# Side-chain replacements in a minibinder against an acyl-CoA thioester hydrolase

The target, an acyl-CoA thioester hydrolase from Enterococcaceae: MPLYPGYTRKPHYYETDQMAIIHHANYIRWFEEARVELLAYLDLPYHTIEAAGLIVPVLGVSAQYKQMIRYEDEVLINVLVEKYTGTRLDFRYEVYKTSDGQLATVGTSQHCFLSKETNRLVQLKRQFPKIHQRFAAYAALSETAADTE

The starting minibinder, 93 residues long: GPYDFKNVDVIIYYDYKKPGHLVIYIYDEDDEEIYRDSLTFEEFKDFIRRLKEYKGYKEALEKILKALELMNDDEPSEKIKALIEVAKKLLGQ

Predicted complex (target, then binder):
Amino acid sequence: MPLYPGYTRKPHYYETDQMAIIHHANYIRWFEEARVELLAYLDLPYHTIEAAGLIVPVLGVSAQYKQMIRYEDEVLINVLVEKYTGTRLDFRYEVYKTSDGQLATVGTSQHCFLSKETNRLVQLKRQFPKIHQRFAAYAALSETAADTE
Amino acid sequence: GPYDFKNVDVIIYYDYKKPGHLVIYIYDEDDEEIYRDSLTFEEFKDFIRRLKEYKGYKEALEKILKALELMNDDEPSEKIKALIEVAKKLLGQ
Repeated sequence: MPLYPGYTRKPHYYETDQMAIIHHANYIRWFEEARVELLAYLDLPYHTIEAAGLIVPVLGVSAQYKQMIRYEDEVLINVLVEKYTGTRLDFRYEVYKTSDGQLATVGTSQHCFLSKETNRLVQLKRQFPKIHQRFAAYAALSETAADTE
Repeated sequence: GPYDFKNVDVIIYYDYKKPGHLVIYIYDEDDEEIYRDSLTFEEFKDFIRRLKEYKGYKEALEKILKALELMNDDEPSEKIKALIEVAKKLLGQ
């Protein structure tokens, strides 16, 4: 399976401030959108995970801004697995301007897996081996991509 | 026996079943649960202050601080900021 090619979008006008610059809260939404698309790419859309009896809460999200992104800029958002243990899943987001390839924003998000029935921590390796293998495989792809830089 | 918080990881999140509560999970390198509770903000503050009574508390407290900081970056909260300040004070930061 190749590395996820990235989530492409343009800012909506309402996502900008009076200086036509993207607000912090909109990056969090963009990361969520990109994460949703990655999970679909892995054949693990959220509804499949939830139907299996899992809840995947967001433990935290961060963004570090390097360059401004304006209303008419198109962006490509790479989504990589930064850490996967079977109980924890951390993503890294890299937001590039498509016009010049410049890295404009780096983000992270942290997740864990809970049982919907018991509200207790789940180790996917034992209880959900097929889901585990797909996340583990993409984590390995993500690690290899980082090492070739 | 008493809790030993050496070589642990920590997860903190809002309890979706109990408004106004934070769930704290502390687990070891084998993913086995060491401590789990659903605490109000005041109870969480008290838990942090008593943490020094346990072996390995400094490592656990550092991870609690990091988890709280990530939560506050995601969704800013004065109550979470207050917990961060307590944790920082106990760590001498």

The site spans several target strands and their neighbouring loops. Binder strand residues I11, Y13, Y25 and Y27 cover a nonpolar patch formed by target L59, C112, L114 and L121. The binder's second helix lies against target G60, V61 and Q110, while binder D9 and E33 pair with target R88 and R120, respectively.

All structures here, and all judgements of stronger, weaker or unchanged binding, come from computation rather than measurement. Each variant is built on and compared with the reference, the best design so far.

## Y27L

Replacing Y27 with leucine in the binder's second strand greatly improves the modelled interface. Both side chains rest against target L121, but hydrogen bonds shift around them. New ones join the binder's V10 backbone to target R88, and binder Y13 and D15 to target N119. Binder Y25, D31 and R36 lose contacts with target R120, Q123 and N119, respectively. The smaller leucine may let the binder's sheet settle more favourably. This variant becomes the reference.

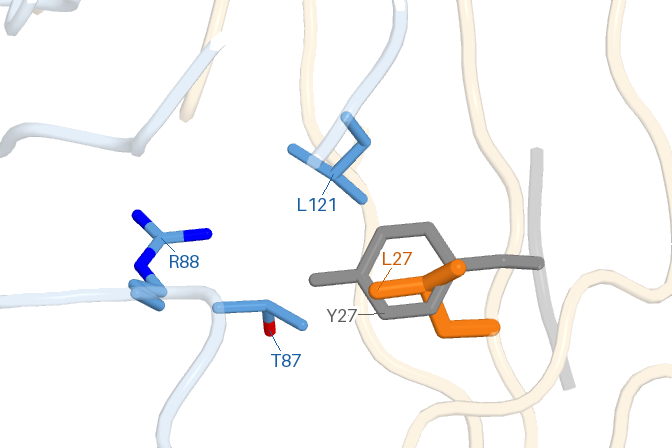
Y27L beside target T87, R88 and L121, with the old side chain gray, the new one orange and target residues blue. These views use one predicted model apiece and draw its polar contacts as dashes; some don't hold up in repeat predictions, and the text doesn't count them.

## D31G

With the loop replacement D31G, the modelled interface holds steady. The aspartate hydrogen-bonds to target T85 and T87. Glycine still reaches T87 through its backbone, and a new backbone bond from binder D30 to target Q123 may help compensate. The reference keeps D31.

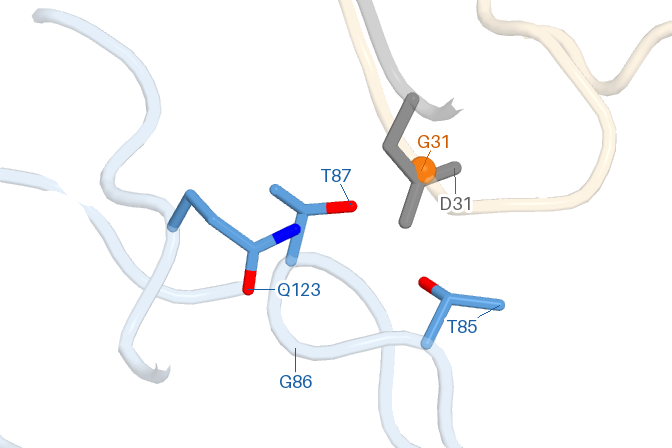
D31G near target T85, T87 and Q123.

## D9E + D31G

The modelled interface deteriorates when D9E and D31G are combined. On the binder's first strand, glutamate preserves the aspartate's salt bridges to target K83 and R88, but binder G31 now has no stable contact. Since D31G alone is tolerated, the longer acid or the combination may be responsible. Neither replacement is kept.

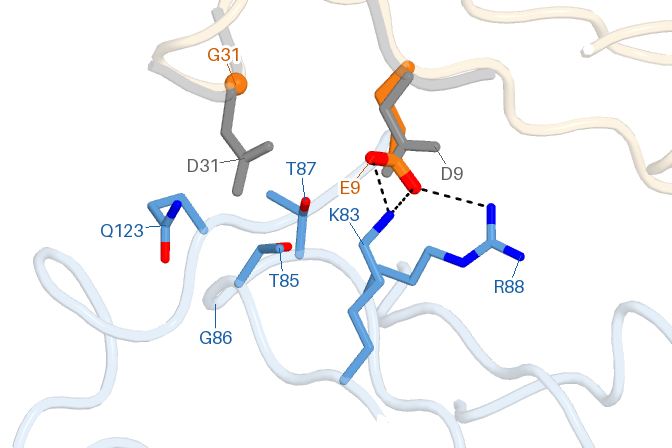
D9E + D31G with target K83, T85, T87 and R88.

## E32L

E32L makes little difference to the modelled interface and is set aside. This binder loop position gives up a salt bridge to target R126, which leucine only grazes. New contacts from binder Y16 and D73 to target P57 and H24, respectively, may offset the loss.

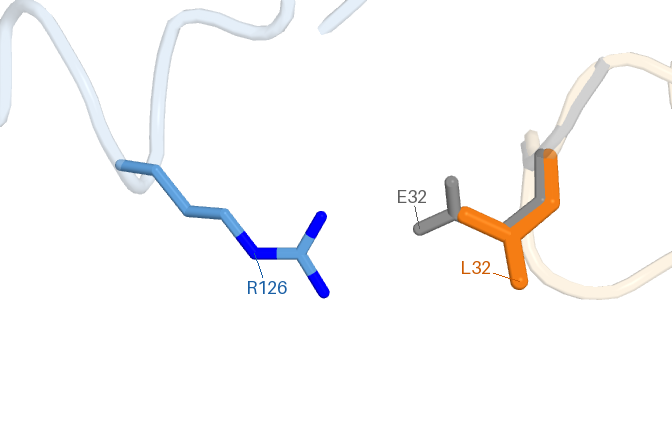
E32L next to target R126.

## D74N

In the binder's second helix, D74N leaves the modelled interface about level. Aspartate lies against target G60 and V61, asparagine against G60 alone. Removing the charge while staying polar appears to offer nothing, and D74 stays.

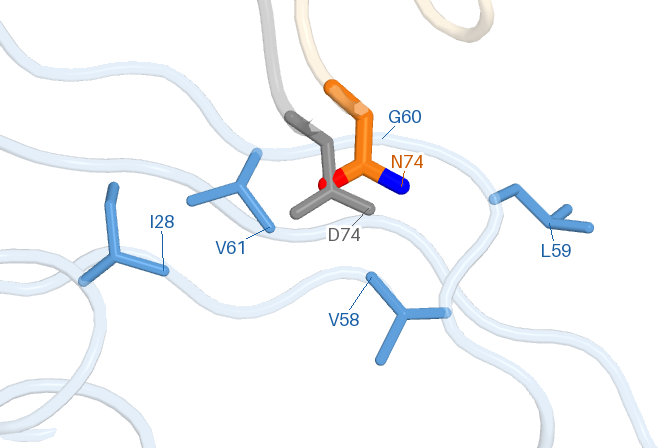
D74N facing target V58, G60 and V61.

## D31E

The modelled interface fares about the same with D31E. Glutamate retains the hydrogen bonds to target T85 and T87 and also reaches target Q123. An added bond may be worth little where water competes for it. The reference is unchanged.

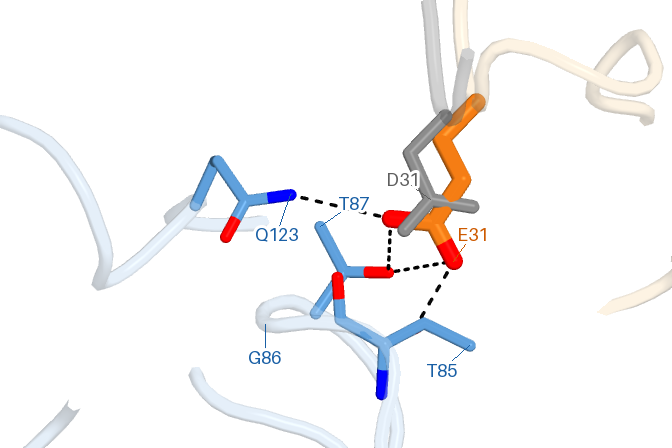
D31E among target T85, T87 and Q123.

## E32N

E32N has no clear effect on the modelled interface and is not kept. The salt bridge to target R126 disappears with no lasting contact in its place, suggesting that this charge pair is dispensable.

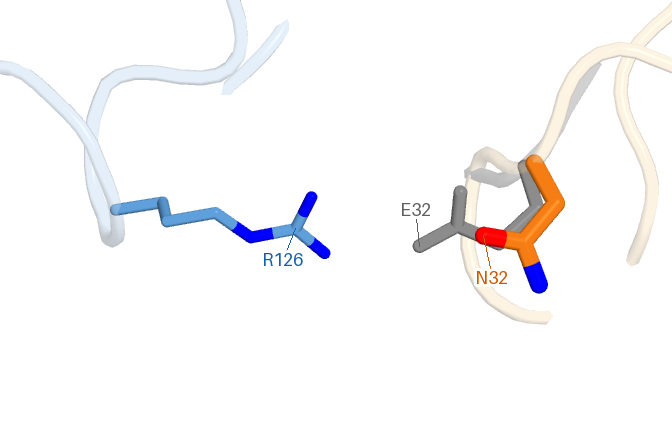
E32N alongside target R126.

## L70A

With L70A, the modelled interface neither improves nor deteriorates appreciably. Leucine, on the binder's second helix, touches target G60 and Q110 and shares a backbone hydrogen bond with target V61. Alanine keeps only the G60 contact, so the contacts do not explain the tolerance. L70 remains.

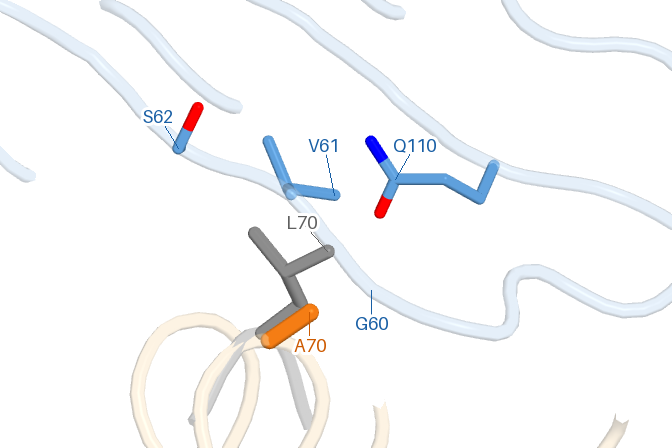
L70A opposite target G60, V61 and Q110.

## K17L

K17L preserves the quality of the modelled interface without displacing the reference. In this binder loop, lysine hydrogen-bonds to the backbone of target E117 and leans on target N119. Leucine keeps only the latter contact, so the bond seems to matter little.

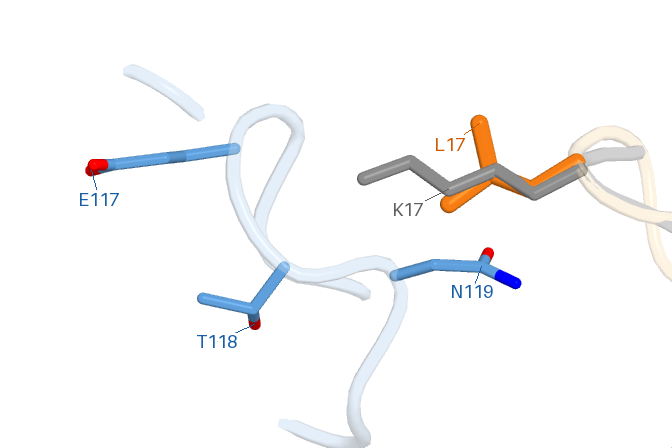
K17L near target E117 and N119.

## D31E + D74L

Together, D31E and D74L improve the modelled interface. Binder E31 contacts target T85 and T87, as the aspartate does. Binder L74 extends the packing from target G60 and V61 to V58, and binder D73 now meets V61 too. Because D31E alone is neutral, the gain probably comes from leucine, which suits this nonpolar surface better than an acid that must shed water. Both replacements enter the reference.

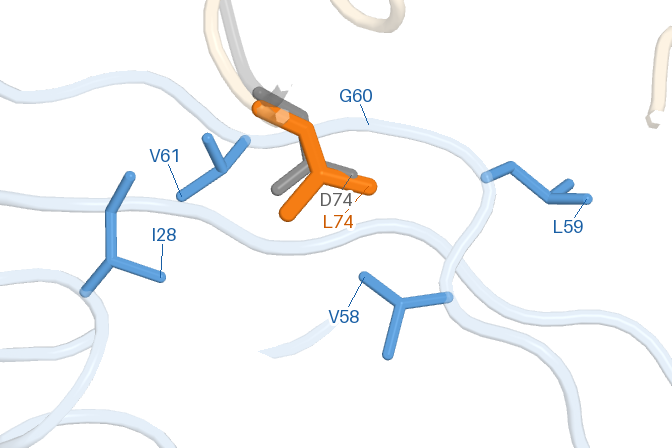
D74L against target V58, G60 and V61.

## D9E

On its own, D9E leaves the modelled interface much as it is. Glutamate holds the salt bridge to target K83 but loses the one to R88. The earlier decline with D9E + D31G may therefore reflect that pairing or the different reference. D9 is retained.

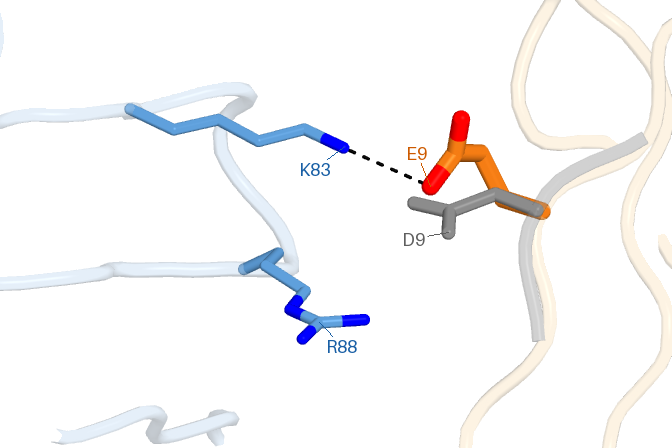
D9E beside target K83 and R88.

## D9K

The modelled interface deteriorates sharply with D9K, which is discarded. Lysine forfeits the salt bridges to target K83 and R88 and brings a positive charge close to K83. Backbone hydrogen bonds from binder V10 to target R88 and binder L70 to target V61 also vanish. Given that glutamate is tolerated here, charge reversal is the likely cause.

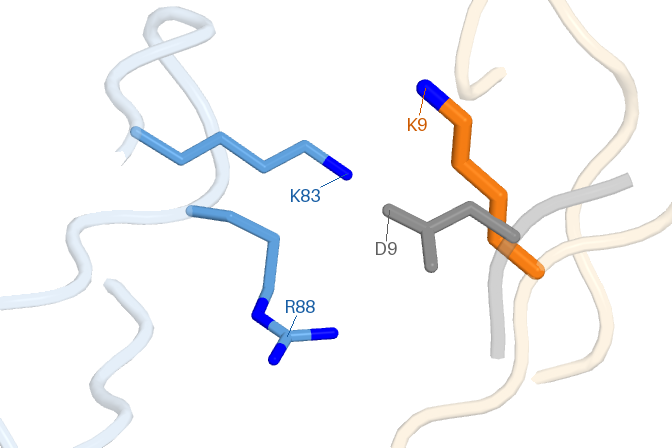
D9K beside target K83 and R88.

## K17Y

K17Y is essentially neutral for the modelled interface. Tyrosine still touches target N119, although the lysine's bond to target E117 is lost, as is that from binder D15 to N119. The ring brings no evident benefit, and K17 stays.

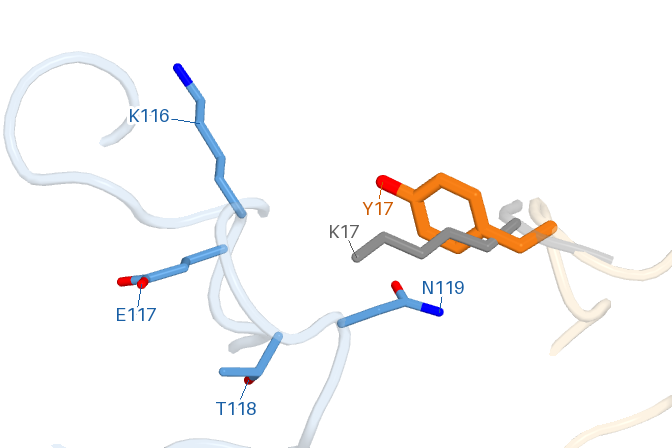
K17Y near target E117 and N119.

## L74M

With L74M, the modelled interface deteriorates. Methionine touches target V58, G60 and V61 just as leucine does, but binder L70 loses its contacts with G60 and V61, and binder D73 parts from V61. The branched, less flexible leucine may seat the helix better, and it remains in the reference.

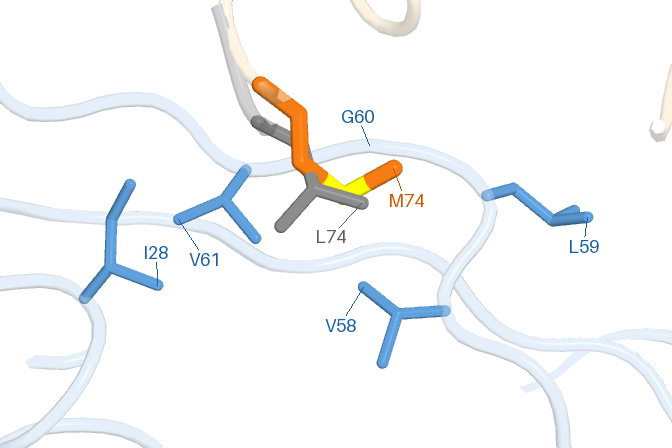
L74M facing target V58, G60 and V61.

## D73N

D73N, also in the second helix, improves the modelled interface. Asparagine maintains the contact with target V61 and adds a hydrogen bond to its backbone. Unlike aspartate, an amide can donate a hydrogen bond as well as accept one, which plausibly suits an exposed strand backbone. N73 is carried forward.

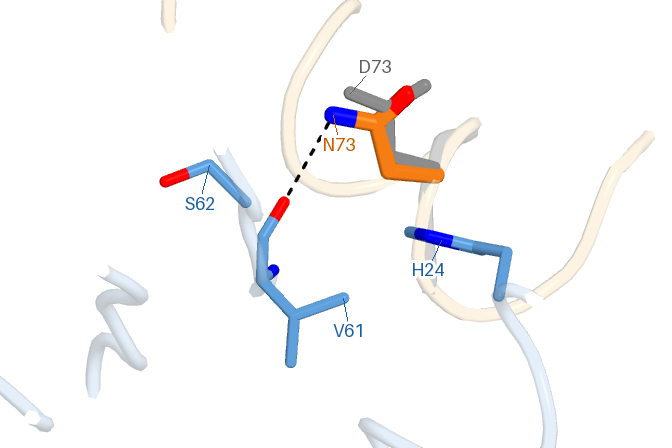
D73N with target H24, V61 and S62.

## K17N

The modelled interface is little affected by K17N, so the reference stands. Lysine rests on target N119, whereas asparagine scarcely reaches it, again suggesting that this side chain contributes little.

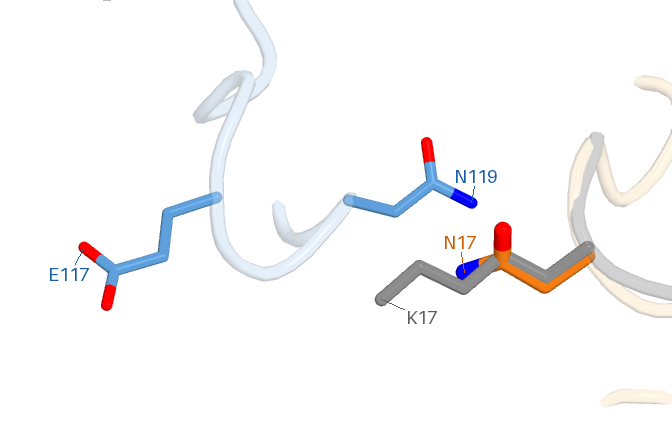
K17N near target E117 and N119.

## I12L

I12L yields a comparable modelled interface and is not adopted. Both isomers only brush target L59 from the binder's first strand. New contacts from binder Y13 to target C112 and binder Y25 to target R120 bring no clear advantage.

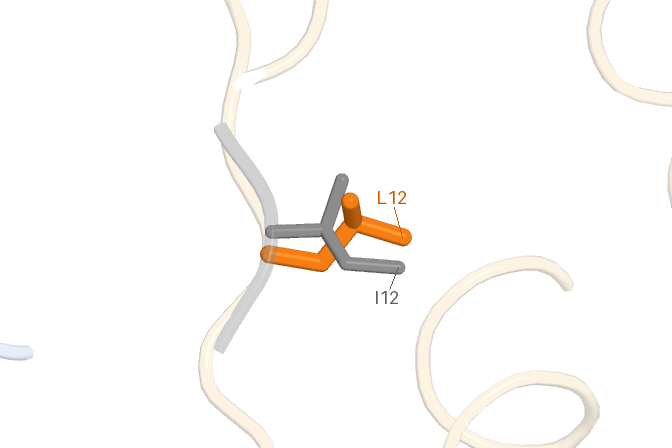
I12L, with no target residue close enough to be drawn.

## Y13E + K17L

Combining Y13E with K17L makes the modelled interface deteriorate severely. Binder Y13 covers target L59 and L114, but glutamate touches target P57 instead, and binder Y25 shifts its hydrogen bond from the backbone of target L121 to that of N119. Binder L17 keeps the lysine's contact with N119. As K17L alone is neutral on an earlier reference, the likely cause is trading an aromatic ring for a charge at a nonpolar patch. Neither replacement is kept.

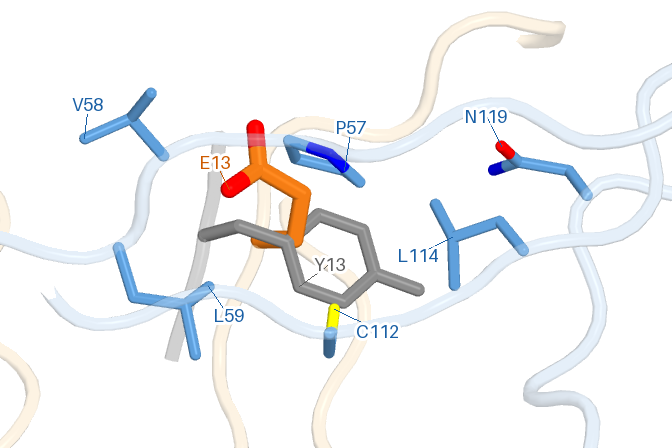
Y13E among target P57, L59 and L114.

## The resulting design

The best design overall carries Y27L + D31E + D73N + L74 in place of D74 (D74L). Its interface is confidently predicted and, as modelled, greatly improved over the start.

Its sequence: GPYDFKNVDVIIYYDYKKPGHLVIYILDEDEEEIYRDSLTFEEFKDFIRRLKEYKGYKEALEKILKALELMNNLEPSEKIKALIEVAKKLLGQ

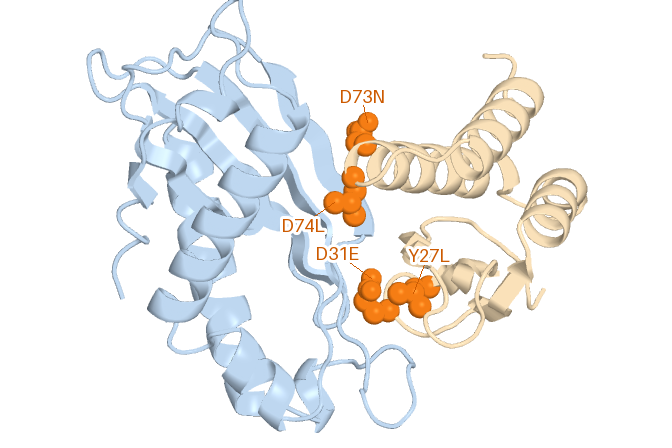
The whole final complex, with the target pale blue, the binder pale orange and side chains that differ from the start as orange spheres.

## What this target wants from a binder

The predictions favour nonpolar cover for target L59, C112, L114 and L121, supplied by binder I11, Y13, Y25 and L27, with leucine much preferred to tyrosine at 27. On the binder's second helix, they favour leucine at 74, against target I28, V58, G60 and V61, and asparagine at 73, bonding to the V61 backbone. Binder position 9 is best kept acidic, facing target K83 and R88.

Binder positions 12, 17, 31, 32 and 70 tolerate the single replacements tried. The predictions argue against a positive charge at 9, methionine at 74, the pairing D9E + D31G and, probably, an acid in place of the ring at 13.